Replacements in a minibinder against the Azotobacter vinelandii USG-1 protein homolog

Target, USG-1 protein homolog (usg): MSPAIDIAIVGATGTVGAAIVEILEERDFPVGQLHLLASPASAGKSVSFKGRNLRVKSIEAFDFAQVRLVFFAAGQAVTRQYASQARAAGCMLVDLSGALPLQQAPRVVAEVNPQVLEKLEAPCQVTSPASQVVALALALAPLRPLVRWRHLGVTACLPVSSLGREGVAELARQTTELLNGRPPKPRFFDRQIAFNLLGRVGDSDTAGHTGLERRLVEESRQVLDAPELKISVTCLMAPVFFGDSLSLAVQASQAIDPSAVRAALERAPGLELIEPDDCPTVIGDAVGQDVAYVGRVRTGVDDACELDLWIASDNVRKGSALNAVQLAELLIKQGR

Starting binder: SEDQVMELFYYALRIWFIALFKMRRGDKEGAIKKLERAKKIFEEIKRLNPDDPEIKELVKKIDELIEEVKRGDPNALEKVEELLTELFEILYELMES

Modelled complex:
């Protein structure tokens, strides 16, 4: 039985932070003192944990020497502002924002590359990667031994919750406006998202890639231990509240055996293979679950060296909060 | 505060979707647990907005709905689905205020 550990959750009032609190309770994580941190505007809120009411504190006044483990479940700016302070206090860090450099805080998916944690120098810093990387890595890692890959194509359909509460509010508002016969008034997005698709998430750089698209390339290479893999990514915003949906196209140097692929996926940890003539959906399958769902596994129309598949995953739970808690569990198990 | 209410509402909305999913799959016990969690969140929203009659009525409807699910009422799923529409209407009103 692991000794209890004092924990801070930065961003505790956001959707992911709240999911971390829930998962710590559900999994009976050995929590000592639990400190829930947020902006001054959110401070003073009450959150239930194991039958007790915990008060949310302002991060500005918090002394990180009080805790051994910090989850950074807020935005990148918050992680950049406070991570050095937490590290200087000797805290292990699990960052969910992606603000810390790949070399300093490697990206780890618990079922894919947990051995990376064994090599970290104290105090350990690790990143739970973008939720889309968690999902694609769960599906692709079991396939790595089967064939040599040349290229990975990713189309990621993001839910509005990936942009936080304001994205959720905007989709809800626009949907209600349209269904009540009113013209939608975009406030958070620059155009209508209800009943639409936005083929770009965030601003593009001079070469036309968004920061998120570049992040998915970099994190996928690290998690899959494939630094030379060529990866093409398009992230689009879908009019969906929760759940990542991904189309993956893998191009290999050899013909791919679909039955070997299905056998590997059936055994893969953190993953559930859907029936061959069905397709997983975020609402029907993935949201609220501890696994990502994969289906539509098939070779290319004219190319036995191509493999195509579809993934549905909960961007908040498995793709974020659950993976982060699993990383913390592994660190504690190693005596860290 | 309005920020507290909106954050609680967004989290409760997610929990409501999960409860619906569990009901559609026949996971009655799991659905009840999620509905009870959603109820607690809406009770906190009510505490922060004691004079809002729509939030007060919402909490009452949720309480009644949980009992219908426990009894195995054949219309319970449809009522959970219908309440989702009402949640969107309340959210819309909160965003406009």
């Amino acid at each position: 039985m692991s000794p209890a550990i004092d924990i801070a959750i930065v961003g505790a009032t956001g959707t992911v932070g709240a999911a971390i609190v829930e998962i710590l309770e559900e999994r009976d994580f050995p929590v000592g003192q639990l400190h829930l941190l947020a902006s001054p505007a959110s401070a003073g809120k009450s959150v239930s944990f194991k039958g007790r009411n915990l008060r949310v504190k302002s991060i500005e006044a918090f002394d990180f020497a009080q805790v051994r483990l910090v989850f950074f479940a807020a935005g990148q700016a918050v992680t950049r502002q406070y991570a050095s302070q937490a590290r200087a206090a000797g805290c292990m860090l699990v960052d969910l924002s992606g603000a810390l450099p790949l070399q300093q805080a490697p990206r780890v998916v618990a079922e894919v590359n947990p051995q990376v944690l064994e090599k970290l120098e104290a105090p350990c810093q690790v990143t739970s990667p973008a939720s889309q990387v968690v999902a694609l890595a769960l599906a692709l890692a079991p396939l790595r031994p089967l064939v040599r890959w040349r290229h990975l194509g990713v189309t990621a359909c993001l839910p509005v919750s990936s942009l936080g509460r304001e994205g959720v509010a905007e989709l809800a508002r626009q949907t209600t406006e349209l269904l009540n016969g009113r013209p939608p008034k975009p406030r958070f997005f620059d155009r209508q998202i209800a009943f639409n698709l936005l083929g770009r998430v965030g601003d593009s750089d001079t070469a036309g890639h968004t920061g998120l698209e570049r992040r998915l390339v970099e994190e996928s290479r690290q998690v899959l231990d494939a630094p030379e893999l060529k990866i093409s990514v398009t992230c689009l915003m879908a009019p969906v509240f929760f759940g990542d949906s991904l189309s993956l196209a893998v191009q290999a140097s050899q013909a791919i055996d679909p039955s070997a692929v299905r056998a590997a996926l059936e055994r893969a940890p953190g993953l559930e293979l859907i029936e061959p003539d069905d397709c997983p959906t975020v609402i029907g399958d993935a949201v609220g679950q501890d696994v990502a769902y994969v289906g539509r596994v098939r070779t290319g129309v004219d190319d036995a060296c191509e493999l195509d598949l579809w993934i549905a995953s909960d961007n908040v739970r498995k793709g974020s909060a659950l993976n982060a808690v699993q990383l913390a569990e592994l660190l504690i198990k190693q005596g860290r | 505060s309005e920020d507290q209410v909106m954050e609680l509402f967004y989290y409760a909305l997610r929990i409501w979707f999960i409860a619906l999913f569990k009901m559609r799959r026949g996971d009655k016990e799991g659905a009840i647990k999620k509905l009870e969690r959603a109820k607690k969140i809406f009770e906190e929203i009510k505490r922060l907005n004691p004079d809002d009659p729509e939030i007060k009525e919402l909490v009452k409807k949720i309480d009644e709905l949980i009992e219908e699910v426990k009894r195995g009422d054949p219309n319970a799923l449809e009522k959970v689905e219908e309440l989702l529409t009402e949640l969107f209407e309340i959210l819309y009103e909160l965003m406009e205020s």

All structures and changes in binding described here were computed predictions, not measurements.

Under p.Phe21Arg/p.Arg37Glu, predicted binding was as poor as at the start. These replacements lay in binder helices 1 and 2, respectively. Neither the starting design nor the mutant could be placed reliably on the target, so the starting design remained the baseline.

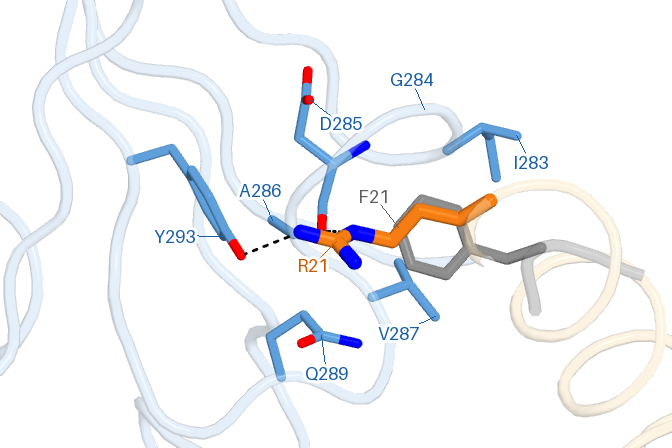
The p.Phe21Arg site, with the old side chain in gray, the new one in orange and target residues, including Asp285, Gln289 and Tyr293, in blue. These views use one predicted model apiece and draw its polar contacts as dashes; the text follows the consensus of the predictions, so the two can differ.

Under p.Leu20Phe/p.Phe21Arg/p.Asn49Asp, the modelled interface became neither stronger nor weaker. Changing two neighbors in helix 1 and a loop residue still left the binder without a dependable docking position, and the mutant was dropped.

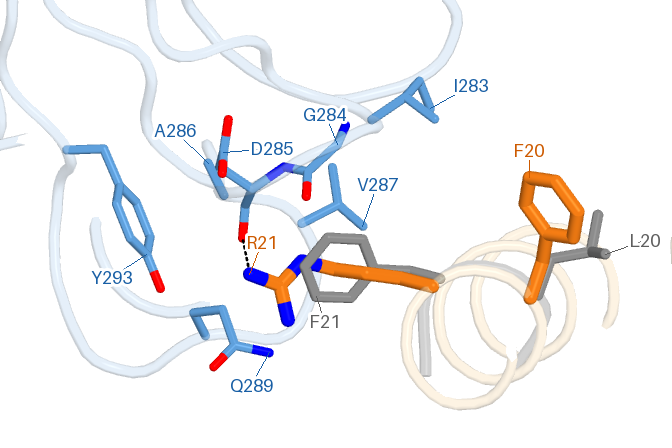
The p.Leu20Phe/p.Phe21Arg sites, with target residues Ile283 to Val287, Gln289 and Tyr293.

The mutant p.Ala12Phe/p.Phe21Arg/p.Thr85Trp was a large predicted improvement and became the baseline. The binder now took up a well-defined position. Its Arg21 lay against target Asp285 and Gln289 and hydrogen-bonded to the Asp285 backbone and to Tyr293, a polar patch suited to a long side chain rich in hydrogen-bond donors. In helix 4, Trp85 made a hydrophobic contact with target Leu179, while Phe12 in helix 1 had no consistent partner. Arg21 had been present in both earlier mutants, so it was not sufficient in those settings, and the gain belonged to the combination.

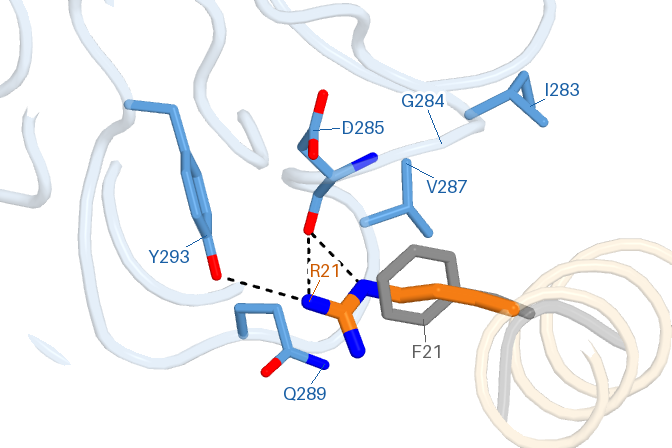
The p.Phe21Arg site, with target residues including Asp285, Gln289 and Tyr293.

Under p.Glu7Met/p.Lys22Leu/p.Leu91Phe, predicted binding was far worse. Binder Glu7, in helix 1, had formed a salt bridge with target Lys45 and rested against Arg165, whereas binder Lys22 and Leu91 had made no lasting contact. The mutant could no longer be docked with confidence, which left no new contacts to show which replacement was responsible. It was discarded.

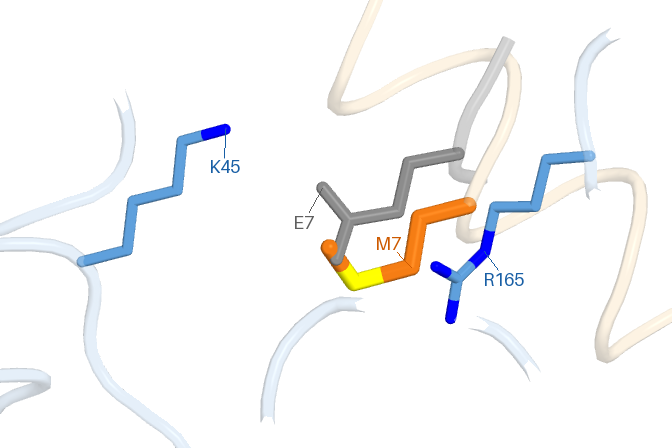
The p.Glu7Met site, with target Lys45 and Arg165.

Under p.Glu7Asp, the modelled interface became weaker. Asp7 kept the salt bridge to target Lys45 and added one to Arg165, so local charge pairing did not explain the decline. Elsewhere, binder Arg21 lost its packing against target Asp285 and its hydrogen bond to Tyr293, and binder Arg14 left target Val316. New contacts with target Ala169 and the Val287 backbone did not compensate. The shorter side chain may have shifted the way helix 1 sat, and Glu7 was retained.

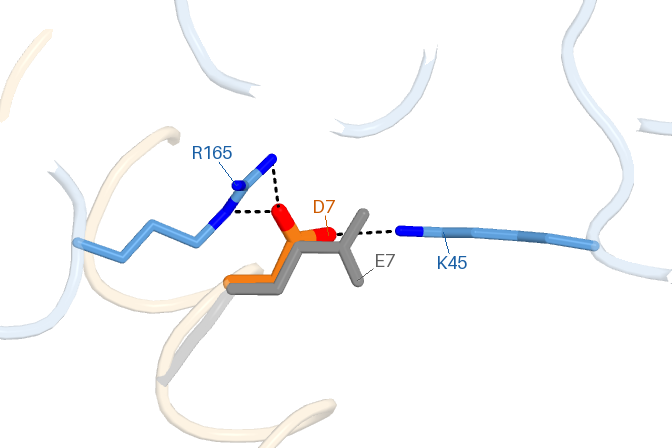
The p.Glu7Asp site, with target Lys45 and Arg165.

On its own, p.Leu91Phe was a predicted improvement. Leu91 in helix 4 had not engaged the target consistently, but Phe91 lay against target Ala169 and Ala172. Alanines leave room on a helix surface, and the larger ring probably reached a nonpolar patch that leucine had missed. This mutant became the baseline.

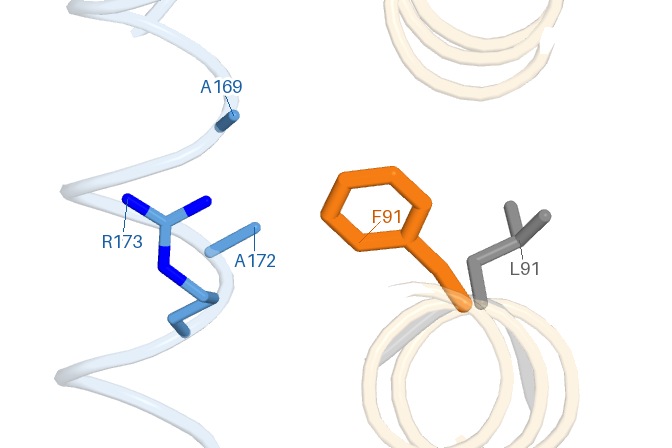
The p.Leu91Phe site, with target Ala169, Ala172 and Arg173.

Under p.Arg37Glu/p.Ile45Phe, both in helix 2, predicted binding was essentially unaffected. Reversing the charge at 37 removed a salt bridge to target Glu22, and position 45 had no stable contact in either form. Binder Glu7 lost its hold on target Arg165, while binder Glu96 paired with target Arg173. The Glu22 bridge appeared dispensable, or its loss was offset. The baseline stood.

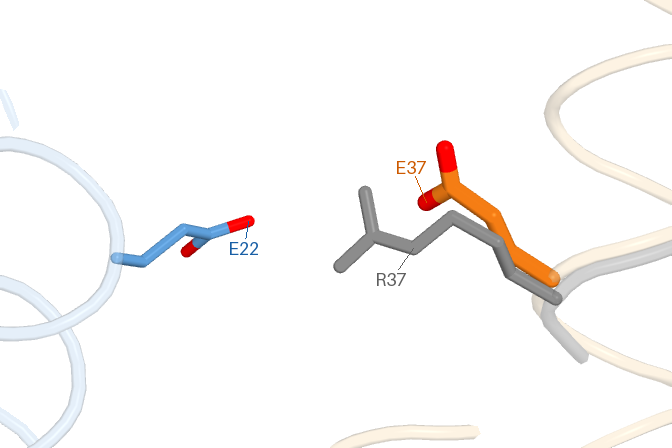
The p.Arg37Glu site, with target Glu22.

Under p.Arg37Asn/p.Trp85Met/p.Phe91Trp, the modelled interface stayed about as strong. Asn37 gave up the bridge to target Glu22, Met85 kept target Leu179 but lost Thr176, and Trp91 did not maintain the alanine contacts of Phe91. However, binder Phe9 and Met95 now met target Ala169, and binder Tyr92 met target Arg182, so other side chains may have made up the packing. The mutant was not kept.

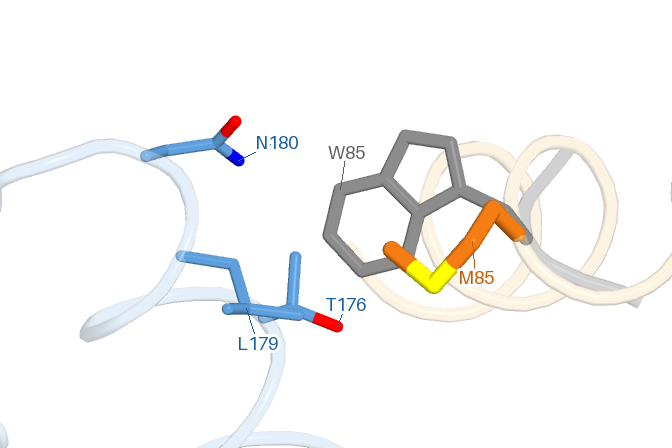
The p.Trp85Met site, with target Thr176, Leu179 and Asn180.

The prediction for p.Leu20Phe/p.Lys22Leu was a probable wash. Although both positions flanked Arg21 in helix 1, neither touched the target consistently before or after. Binder Glu7 lost its salt bridges to target Lys45 and Arg165, while binder Met6, Arg14 and Arg21 picked up contacts with target Arg165, Val287 and Ile283, respectively. The baseline was unchanged.

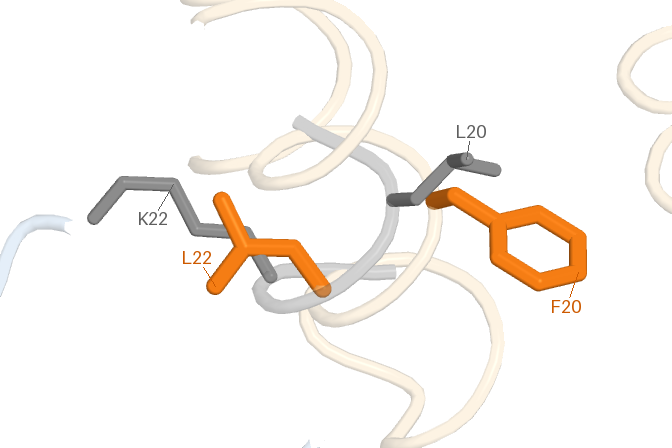
The p.Leu20Phe/p.Lys22Leu sites, with no target residue near enough to be drawn.

Under p.Arg25Gln, predicted binding was about the same. Arg25 in helix 1 had hydrogen-bonded to the backbone of target Gly284 and formed a salt bridge with Asp285, whereas the shorter, neutral glutamine only grazed Gly284. Those bonds apparently added little overall, perhaps because polar contacts must compete with water. Arg25 stayed in the baseline.

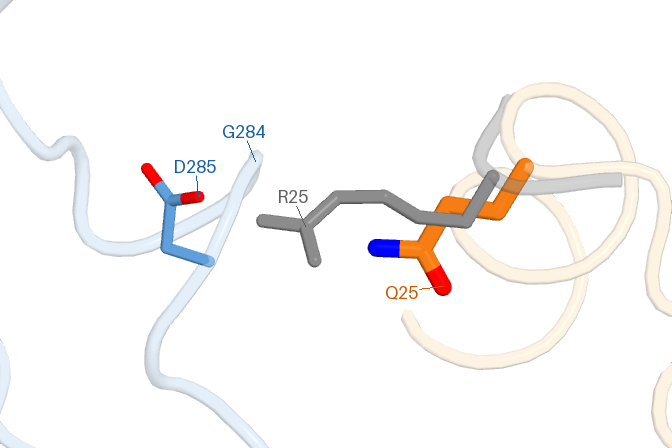
The p.Arg25Gln site, with target Gly284 and Asp285.

Under p.Val5Leu/p.Tyr11Arg, the modelled interface became slightly stronger. Neither helix 1 position had a persistent target partner before or after. Elsewhere, binder Asp3 gained a salt bridge to target Arg165, and binder Phe88 settled against target Ala172. The small benefit was probably indirect and could not be assigned to either replacement. Both were carried into the baseline.

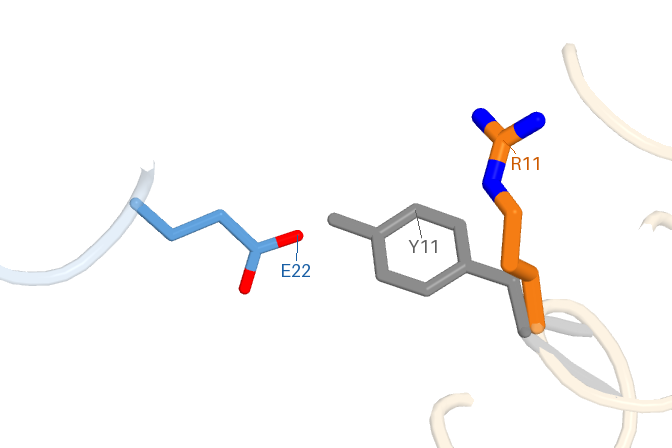
The p.Tyr11Arg site, with target Glu22.

The mutant p.Glu7Met/p.Arg25Gln was predicted to make little difference. In this baseline Glu7 only brushed target Arg165, and Met7 packed against both that residue and target Thr15. Gln25 again gave up the bonds to target Gly284 and Asp285. In helix 4, Met95 gained packing while Phe88 and Phe91 lost some. The changes seemed to cancel, and neither replacement was kept.

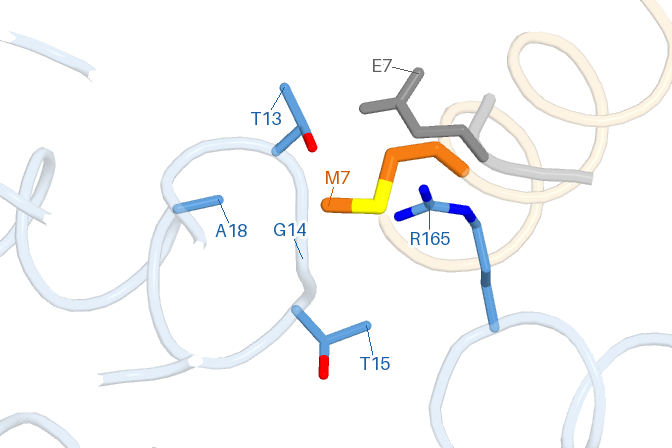
The p.Glu7Met site, with target residues including Thr15 and Arg165.

Under p.Gln4Glu/p.Glu7Met, predicted binding was largely unaffected. Position 4 in helix 1 had no regular partner as either residue, and Met7 again reached target Thr15 and Arg165. Binder Glu89 and Tyr92 lost hydrogen bonds to target Asn180 and Arg182, while binder Glu96 was no longer close to the like charge of target Glu177. The added packing brought no net benefit, and the baseline held.

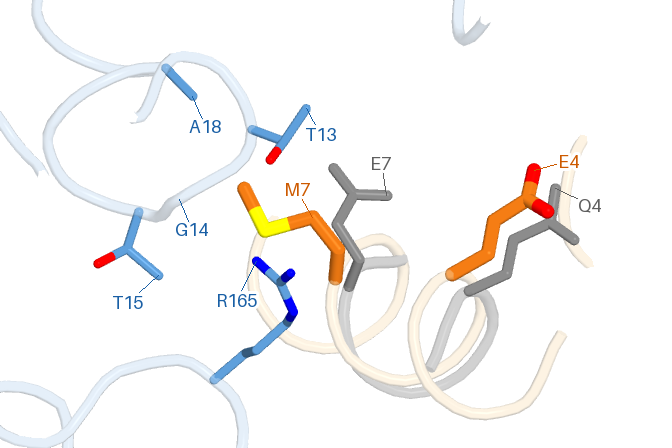
The p.Gln4Glu/p.Glu7Met sites, with target residues including Thr15 and Arg165.

Under p.Ile18Tyr, the modelled interface became far weaker. Ile18 in helix 1 had rested on target Val287 and Gly288. Tyr18 kept those contacts and added a hydrogen bond to target Asp314, but binder Arg14 lost its salt bridge to that aspartate and paired with target Glu22 instead. Binder Arg21 also lost packing against target Asp285, and binder Glu89 its bond to target Asn180. The bulkier tyrosine probably displaced Arg14 and disturbed the wider fit. Ile18 was retained.

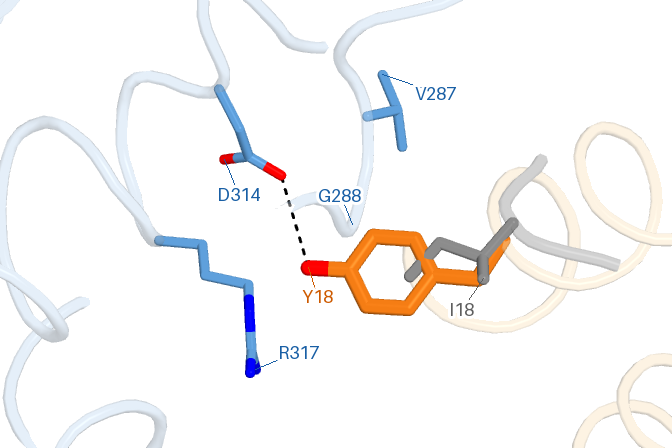
The p.Ile18Tyr site, with target Val287, Gly288, Asp314 and Arg317.

The mutant p.Gln4Glu/p.Glu7Met/p.Asn49Asp was a predicted impairment and was dropped. Met7 packed against target Arg165, which Glu7 had only skimmed, but did not engage Thr15. Positions 4 and 49 made no sustained contact in either form. Binder Glu96 avoided target Glu177 but also lost its salt bridge to target Arg187. Since p.Gln4Glu/p.Glu7Met had been about neutral, the added loop replacement was the likely cause in this setting, though the contacts did not show how it acted.

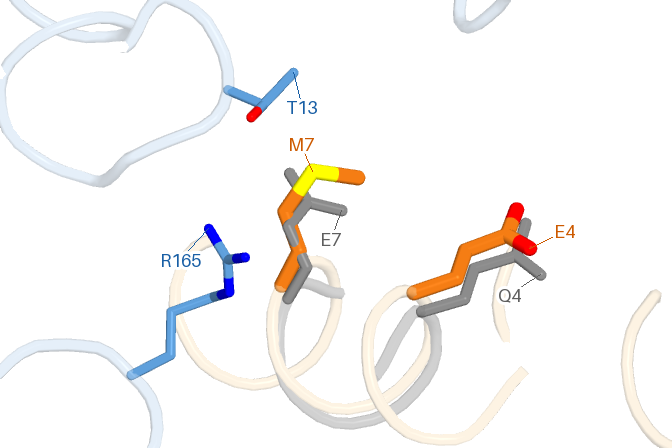
The p.Gln4Glu/p.Glu7Met sites, with target Thr13 and Arg165.

The best design carried p.Val5Leu/p.Tyr11Arg/p.Ala12Phe/p.Phe21Arg/p.Thr85Trp/p.Leu91Phe. Its interface was modelled with confidence, and its predicted binding was far better than that of the starting design.

Final binder: SEDQLMELFYRFLRIWFIALRKMRRGDKEGAIKKLERAKKIFEEIKRLNPDDPEIKELVKKIDELIEEVKRGDPNALEKVEELLWELFEIFYELMES

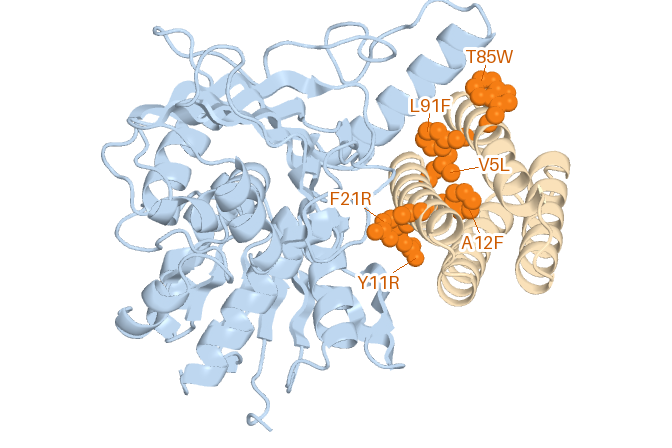
The whole final complex, with the target in pale blue, the binder in pale orange and side chains that differ from the start as orange spheres.

The predictions favored a binder that met this target with helices 1 and 4, around a hydrophobic, largely aromatic center. On helix 1, Met6, Phe9 and Tyr10 covered the target helix from Arg165 to Ala172, and binder Leu13 and Phe17 covered target Phe241 and Phe242. On helix 4, Trp85, Phe88, Phe91 and Tyr92 lay along the target from Ala169 to Leu179. Phenylalanine at 91, over the two alanines, was the only gain isolated by a single replacement. Position 85 appeared to suit a large nonpolar side chain, with methionine tolerated in one combination.

Around that center, the favored design had polar side chains matched to the target: binder Arg21 at target Asp285 and Tyr293, binder Arg14 at target Asp314, and acidic binder residues 3 and 96 at target Arg165 and Arg187. The salt bridges from binder positions 25 and 37 mattered little. The predictions argued against tyrosine in place of the compact isoleucine at 18, against aspartate at 7 and, less certainly, against aspartate at 49. At both 7 and 18, a new polar bond came with weaker predicted binding as binder Arg14 and Arg21 lost established contacts.